# Designing a minibinder against a bacterial peroxiredoxin

The target was a bacterial thioredoxin-dependent peroxiredoxin, an enzyme that reduces peroxides.

Target sequence: MPNIGDKAPDFNLLDQNLERVELKKMLAKGKTLLVFYPGNDTPVCTAQLCDYRDHYAGFQKLGVQIYGISIAPTETQANLKFSEKYHFPFPLLNDYDGRVTKSYQVMSMLGMPKRALFLLSEDGTILYKHVESLPIFRKAGEELLQELQEAIAKAPAAAPASGHH

Starting binder, a helical protein of 81 residues: MFEEYFDGMSKEELKREALEAADMMEEMLEHYDENKLSEEEVEEMKEKVREKKEEVKSSGGSAEELREKFYELRKILLRLI

Predicted structure:
């Protein structure tokens, strides 16, 4: 079970533009918020991602990159259509075979991800985890920003020589 | 798609998953104000979920038949989430 303090499962997925996104490369750029959601262009998922879009400057101020993860058929371009319709400023990754969703242990019944949030440090350590009990619930963007700020403040300081100096 | 999710499941697992999904949808429909559904829409959806739940319970058919009912429950669920 990936919990706070564990190393997050690795992955390499395509975004909505069919460009490859590797977790290790994402983490080299900064802290990363993974947003697992059960479906594209559905009411609660849309409300959640639009809310995070509307609070995007807050995530940027915290130095947090956002990536959405869900399961969609590869041939439908569902992620691209969803992203363009609502103008999401963050990538939507397609876990088309569900392997990443299973590795984070957030696969729900009916073959969809649970609604879940993971904040990862630059070294891949999970700093924050939230999993909704029912897919009709979602974490509001303002509340999430406060909780992420608290999680970052509690995290151990990064090693002074994190690079190869 | 979720088709790969079901390929390795037994009939008993499919039936269990479908009934659990139906139970979850019934619980979600008690929060209809959060889903912004009319009272009429909620009642119509409750009836559909109840019908599929009974079809799953009474199914003696193949895994393919259970998978079809599971797909129909998923269509209903997608309107709620």
């Amino acid at each position: 079970m990936p919990n706070i303090g564990d190393k997050a499962p690795d992955f390499n997925l395509l975004d909505q533009n069919l460009e490859r996104v590797e977790l290790k490369k994402m983490l080299a750029k900064g802290k990363t918020l993974l947003v697992f959601y059960p479906g594209n262009d559905t009411p609660v998922c849309t409300a959640q991602l639009c809310d995070y879009r509307d609070h995007y400057a807050g995530f940027q101020k915290l130095g947090v990159q956002i990536y959405g993860i869900s399961i969609a058929p590869t041939e439908t371009q569902a992620n691209l259509k969803f992203s363009e319709k609502y103008h999401f400023p963050f990538p939507l990754l397609n876990d088309y075979d569900g392997r990443v969703t299973k590795s984070y242990q957030v696969m729900s019944m009916l073959g969809m991800p649970k609604r879940a949030l993971f904040l990862l440090s630059e070294d891949g350590t999970i700093l924050y985890k939230h999993v909704e009990s029912l897919p009709i619930f979602r974490k509001a963007g303002e509340e999430l920003l406060q909780e992420l700020q608290e999680a970052i403040a509690k995290a151990p300081a990064a090693a002074p020589a994190s690079g190869h100096h | 798609m979720f088709e790969e999710y079901f390929d390795g499941m037994s009939k008993e697992e499919l039936k269990r998953e479908a009934l659990e999904a139906a139970d979850m949808m019934e619980e979600m429909l008690e929060h209809y104000d959060e889903n912004k559904l009319s009272e009429e829409e909620v009642e119509e959806m409750k009836e559909k979920v109840r019908e599929k739940k009974e079809e799953v319970k009474s199914s003696g058919g193949s895994a393919e038949e259970l998978r079809e009912k599971f797909y129909e429950l998923r269509k209903i669920l997608l309107r709620l989430i």

The site on the target consisted mostly of loops. It included the stretch from Pro38 to Cys45, which enters a helix, the segments Met109 to Met112 and Leu134 to Arg138, and Arg115. All structures and binding effects described here came from computed models of the interface, and none was measured.

1. The first candidate combined A21M and R74K. The binder's Ala21, in helix 2, lay against the target's Met109 and Leu110, while its Arg74, in helix 4, rested on Met112. Predicted binding was essentially unchanged, so the starting design stayed. The new methionine only grazed Met109 and the lysine found no stable partner, suggesting that the original contacts were not decisive.

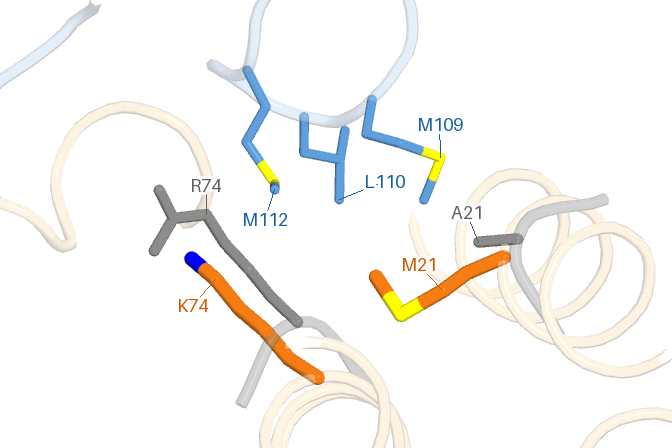
A21M and R74K near the target's Met109, Leu110 and Met112, with old side chains in gray, new ones in orange and target residues in blue. Only one of the repeated predictions is pictured each time, with dashes for its possible hydrogen bonds; only those that persist from model to model count as bonds in the text.

2. Next came Y5S, A21F and I81W. The binder's Tyr5 touched the target's Leu110 and Gly111, and its Ala21 touched Met109 and Leu110. Its last residue, Ile81, sat against the target's Pro38 and Pro135 and hydrogen-bonded through its backbone to Thr42, Val44, Cys45 and Arg115. The set was predicted to impair binding severely and was dropped. No reliable bound arrangement emerged. Tryptophan may have been too large for the terminal position, though the other substitutions could also have contributed.

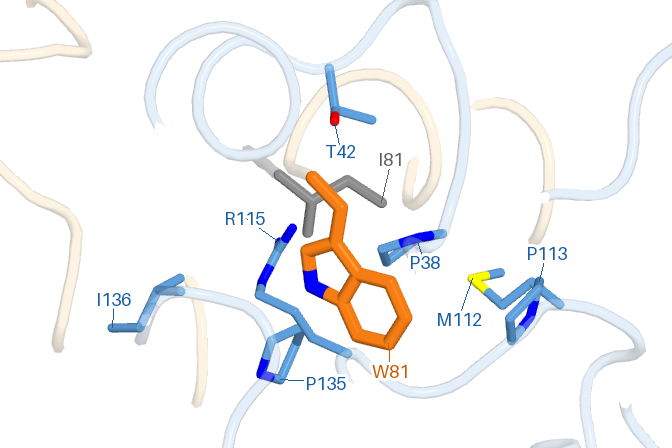
I81W with the target's Pro38, Thr42, Arg115 and Pro135.

3. M1I replaced the binder's first residue, which touched the target's Pro73. It made no appreciable difference to predicted binding and was not kept. Isoleucine leaned on the target's Tyr96 instead, as might be expected of a flexible end with no strong preference for a partner.

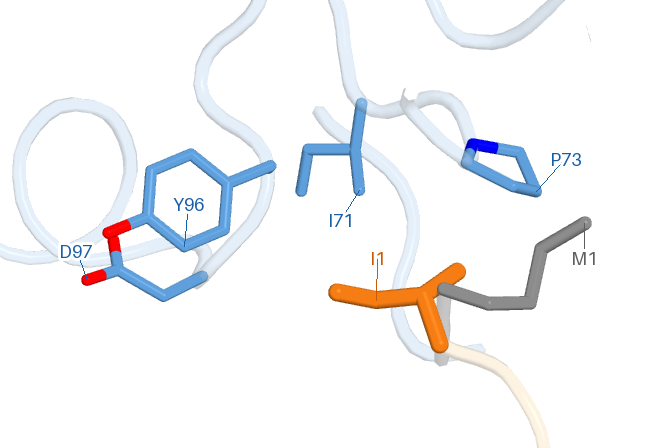
M1I near the target's Ile71, Pro73, Tyr96 and Asp97.

4. This candidate carried F70V, L78T and I81W. In the binder's helix 4, Phe70 met the target's Leu110 and Leu78 met Thr42, while the terminal Ile81 sat by Pro38 and Pro135. Modelled binding fell sharply, and the starting design stood. Again the binder could not be placed with confidence. Tryptophan was common to both such cases, which strengthened the suspicion of crowding, but shrinking the helix 4 side chains may have mattered too.

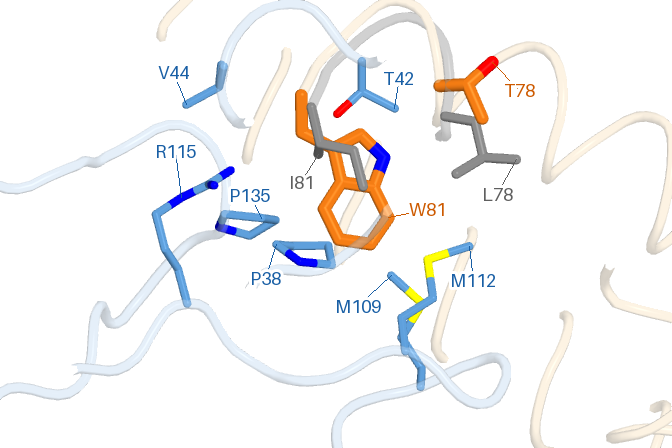
I81W and L78T with the target's Pro38, Thr42, Met112, Arg115 and Pro135.

5. I81V alone trimmed a carbon from the binder's terminal side chain, which contacted the target's Pro38 and Pro135. It was predicted to improve binding, and this became the best design so far. Valine kept both prolines and the backbone hydrogen bonds to Val44, Cys45 and Arg115, and it nestled against Thr42 in place of hydrogen-bonding to it. A compact branched side chain probably fitted this confined spot a little more comfortably.

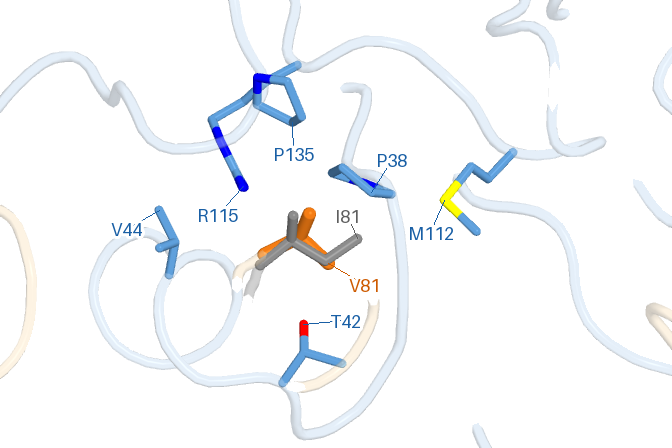
I81V among the target's Pro38, Thr42, Val44, Arg115 and Pro135.

6. M1I returned alongside Y32I and V81R. The binder's Met1 lay at the edge of the site, Tyr32 had no lasting contact, and Val81 sat among the target's Pro38, Thr42 and Pro135. The prediction was a large loss of binding, so the valine design stayed. The binder adopted a different pose, with Ile1 at the target's Lys102 and neither Ile32 nor Arg81 engaged. Since M1I had been neutral alone, the likeliest cause was a long, positive side chain in a tight spot beside the target's Arg115, although Y32I was not tested separately.

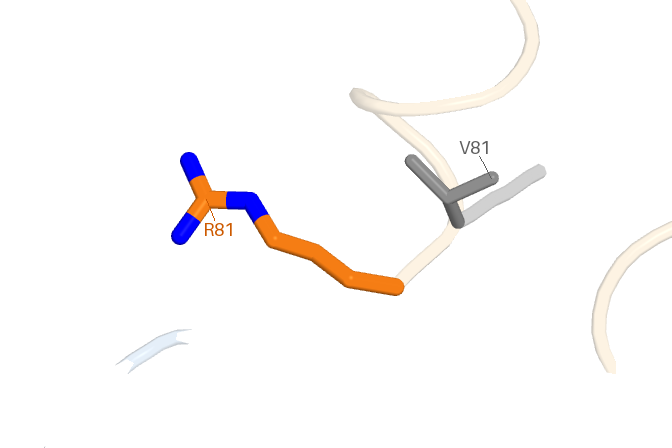
V81R, with the earlier binder superimposed on this candidate and no target residue near enough to draw.

7. F6L was paired with V81I. The binder's Phe6 touched the target's Leu110, and its Val81 touched Pro38, Thr42 and Pro135. Binding was predicted to stay about level, and neither substitution was adopted. Leu6 lost touch with the target, while Ile81 preserved the terminal packing and backbone bonds. In this setting isoleucine served about as well as valine, so valine's earlier advantage may have depended on context.

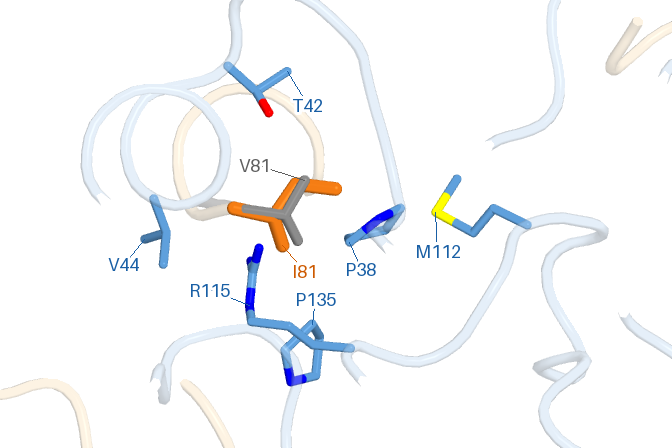
V81I with the target's Pro38, Thr42, Val44, Arg115 and Pro135.

8. M24Q put a polar amide in the binder's helix 2, where Met24 rested on the target's Met109. The computed effect on binding was negligible, and methionine stayed. Glutamine reached Met109 too, suggesting that a side chain of similar length could supply this contact without being fully hydrophobic.

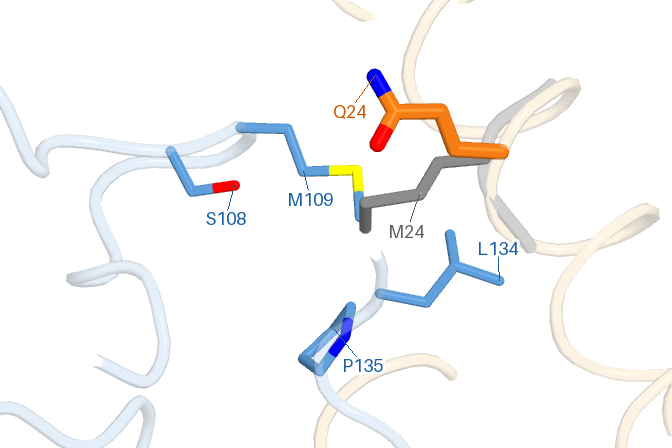
M24Q near the target's Met109, Leu134 and Pro135.

9. F6V, E17K and V81A came together. The binder's Phe6 contacted the target's Leu110, its Glu17 contacted Met109, and its Val81 occupied the space by Pro38, Thr42 and Pro135. The combination was predicted to impair binding and was set aside. Val6 disengaged, while Lys17 still touched Met109. Ala81 made backbone bonds, but its packing was reduced to Pro38. Alanine plausibly left the space underfilled, though its effect could not be separated from the others.

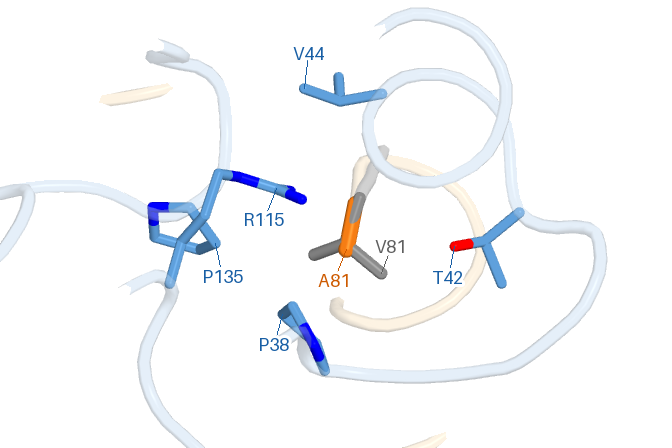
V81A with the target's Pro38, Thr42, Arg115 and Pro135.

10. The next substitutions were E17R and L77F. The binder's Glu17 lay against the target's Met109, and its Leu77, in helix 4, against Leu110 and Met112. Predicted binding improved, making this the best design so far. Arg17 hydrogen-bonded to the backbone of Met109, and Phe77 retained leucine's partners while extending to Pro135. Arginine's reach and the ring's broader nonpolar surface were both plausible sources of the gain, and neither was tested alone.

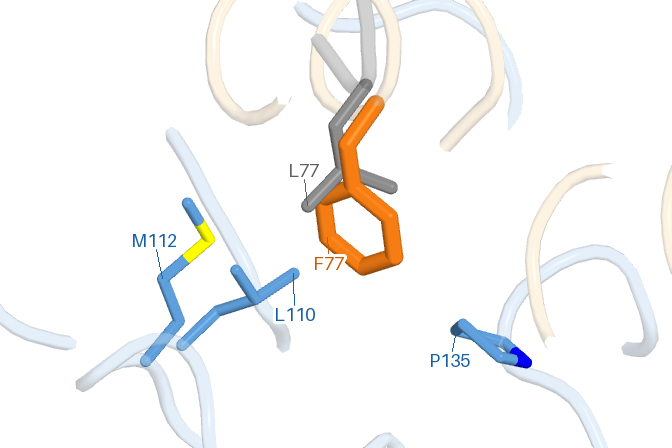
L77F beside the target's Leu110, Met112 and Pro135.

11. F2V and F77E each replaced an aromatic ring. The binder's Phe2 had come to touch the target's Gly111 and Met112, and its Phe77 spanned Leu110, Met112 and Pro135. Together they left predicted binding much as it was, and both rings were retained. Val2 made no lasting contact, and Glu77 lost Pro135 but still met Leu110 and Met112. Glutamate's carbon stem may have supplied enough packing, so a ring did not appear essential.

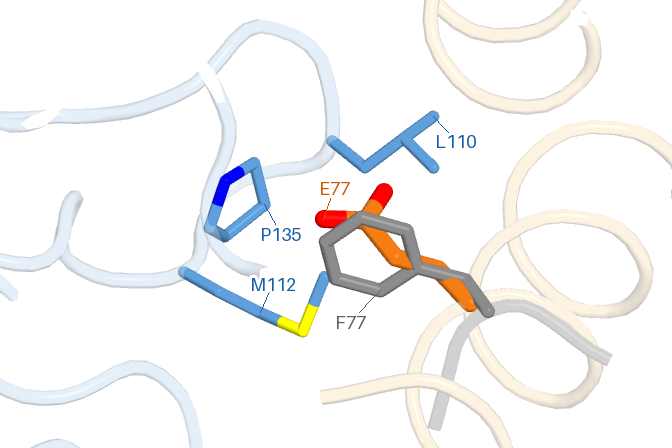
F77E with the target's Leu110, Met112 and Pro135.

12. F6L was then tried by itself, changing the binder's helix 1 residue that touched the target's Leu110. No clear shift in binding was predicted, and it was not carried forward. Leu6 again drew away, and the binder's Arg17 lost its hydrogen bond to the target's Met109. Neither interaction seemed indispensable.

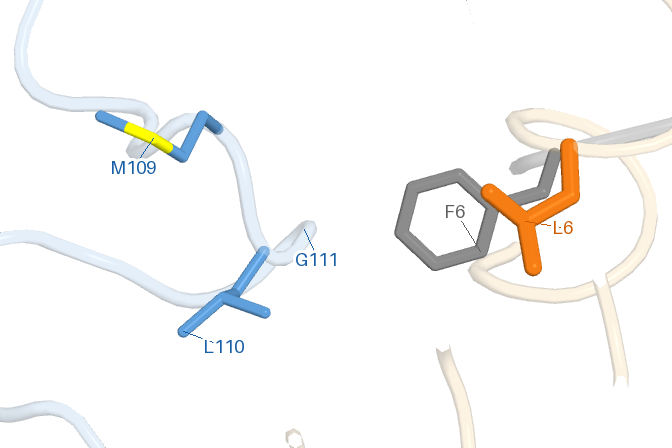
F6L near the target's Met109, Leu110 and Gly111.

13. E34I altered a binder loop where Glu34 touched the target's Phe137. Modelled binding held steady, so glutamate remained. Isoleucine settled against the target's Ile136 instead. That pairing was chemically reasonable, but it apparently just exchanged one peripheral contact for another.

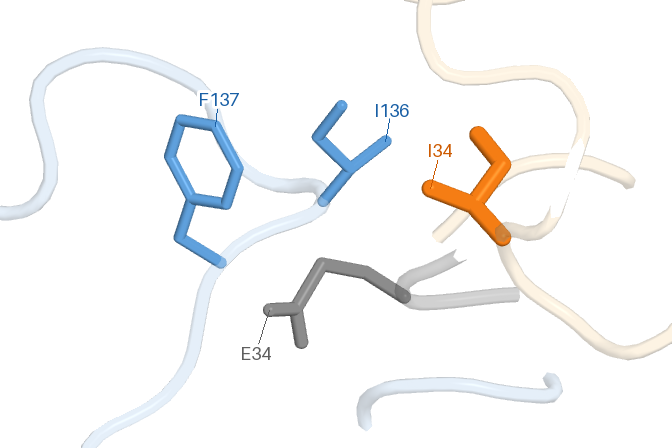
E34I beside the target's Ile136 and Phe137.

14. This candidate joined M1S with L78V. The binder's Met1 now touched the target's Ile71, and its Leu78 touched Thr42 and Met112. The pair was predicted to be neutral and was not kept. Ser1 formed a backbone hydrogen bond with the target's Tyr96, while Val78 held only Met112. Losses and gains may have cancelled, or both positions may simply have been tolerant.

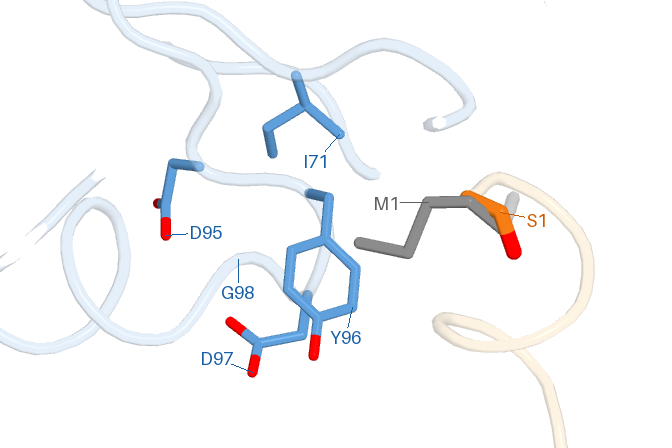
M1S near the target's Ile71, Tyr96 and Asp97.

15. Y5H, N35T and G61N were made together. The binder's Tyr5 touched the target's Lys102 and Gly111, its loop residue Asn35 touched Ile136, and its Gly61 had no stable contact. The trio was predicted to improve binding and gave a new best design so far. None of the new residues engaged the target consistently, although the binder's Lys36 now reached the target's Pro43. The contacts did not explain the gain, which may have reflected a subtle change in the binder's shape.

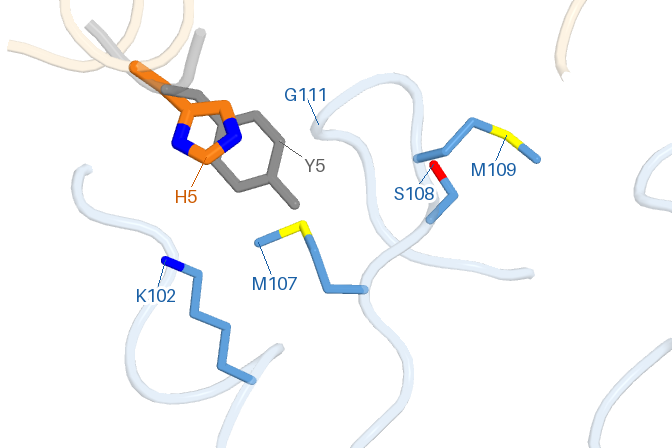
Y5H near the target's Lys102, Met109 and Gly111.

16. F77R alone replaced the binder's ring lying across the target's Leu110, Met112 and Pro135. It was predicted to impair binding greatly, and phenylalanine stayed. Arginine kept Leu110 and Met112 and lost Pro135, just as glutamate had, so the contacts alone did not account for the drop. Because leucine and glutamate had been tolerated, the likelier problem was arginine's length or positive charge, perhaps aggravated by the target's own Arg115.

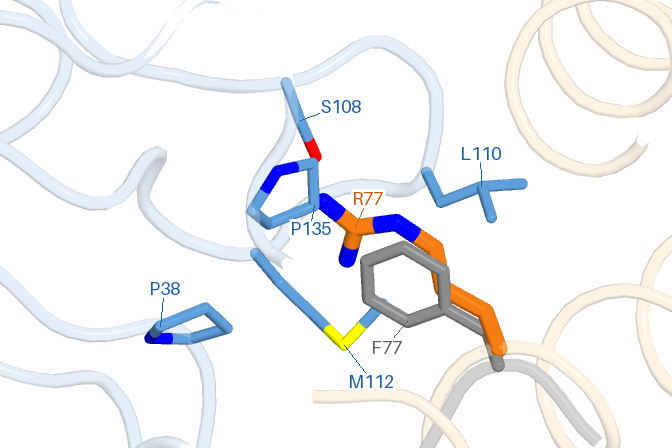
F77R with the target's Pro38, Leu110, Met112 and Pro135.

17. E68D, R74Q and K75R all fell in the binder's helix 4. Of the original residues, only Arg74 met the target, at Leu110 and Met112. Predicted binding scarcely moved, and the set was not adopted. Gln74 touched Met112 and hydrogen-bonded to the backbone of Leu110, while Asp68 and Arg75 stayed unengaged. As with lysine earlier, position 74 appeared to accept another long polar side chain.

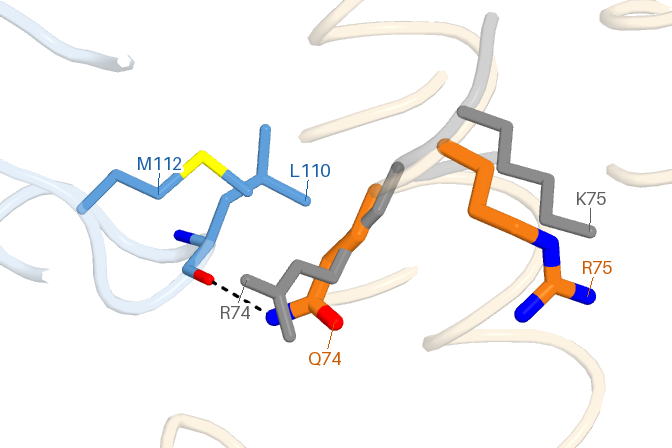
R74Q and K75R near the target's Leu110 and Met112.

18. F2P was combined with S10T and M45L. The binder's Phe2 by then lay against the target's Ile71 and Asp97, whereas its Ser10 and Met45 had no regular partners. The substitutions had no evident effect on predicted binding and were left out. Pro2 merely brushed the target's Tyr96, and the other new residues stayed clear. This again suggested that the binder's amino end contributed little.

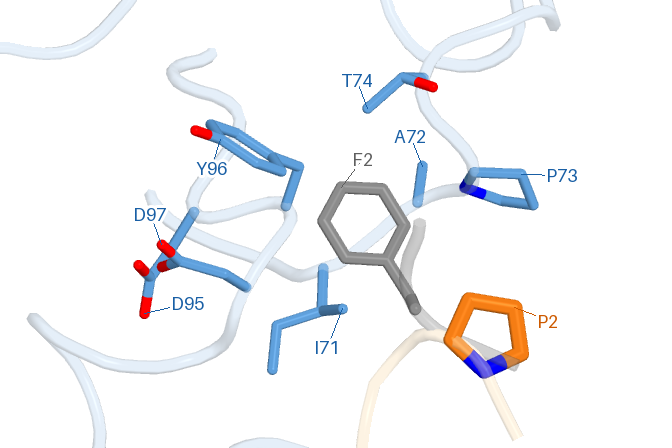
F2P near the target's Ile71, Pro73, Tyr96 and Asp97.

The best design overall was candidate 15, carrying Y5H, E17R, N35T, G61N, L77F and I81V. It was predicted to bind far better than the starting design, and its interface was modelled with confidence.

Final sequence: MFEEHFDGMSKEELKRRALEAADMMEEMLEHYDETKLSEEEVEEMKEKVREKKEEVKSSGNSAEELREKFYELRKIFLRLV

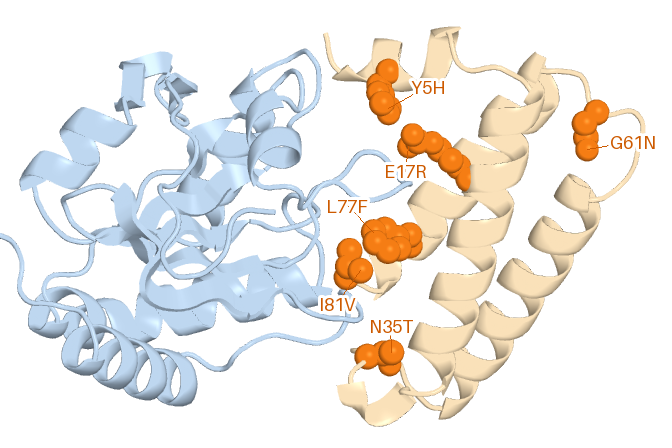
The final complex, with the target in pale blue, the binder in pale orange and side chains that differ from the start as orange spheres.

For this target, the predictions favored a small, branched, hydrophobic residue at binder position 81, packed against the target's Pro38 and Pro135 with its backbone bonded to Val44, Cys45 and Arg115. Valine did best, with isoleucine close. Candidates bearing tryptophan, arginine or alanine there all fared worse, though each carried other substitutions.

At binder position 77, the predictions favored covering the target's Leu110 and Met112, with phenylalanine also reaching Pro135. Glutamate was tolerated, but arginine was the clearest substitution to avoid. The binder's Arg17, near the target's Met109, arrived with Phe77 and may have shared the credit. Nonpolar support came from the binder's Phe70 on Leu110 and its Met28 on Leu134, Pro135 and Ile136, though neither was tested alone. The binder's first two residues and positions 24, 34 and 74 left more room for choice.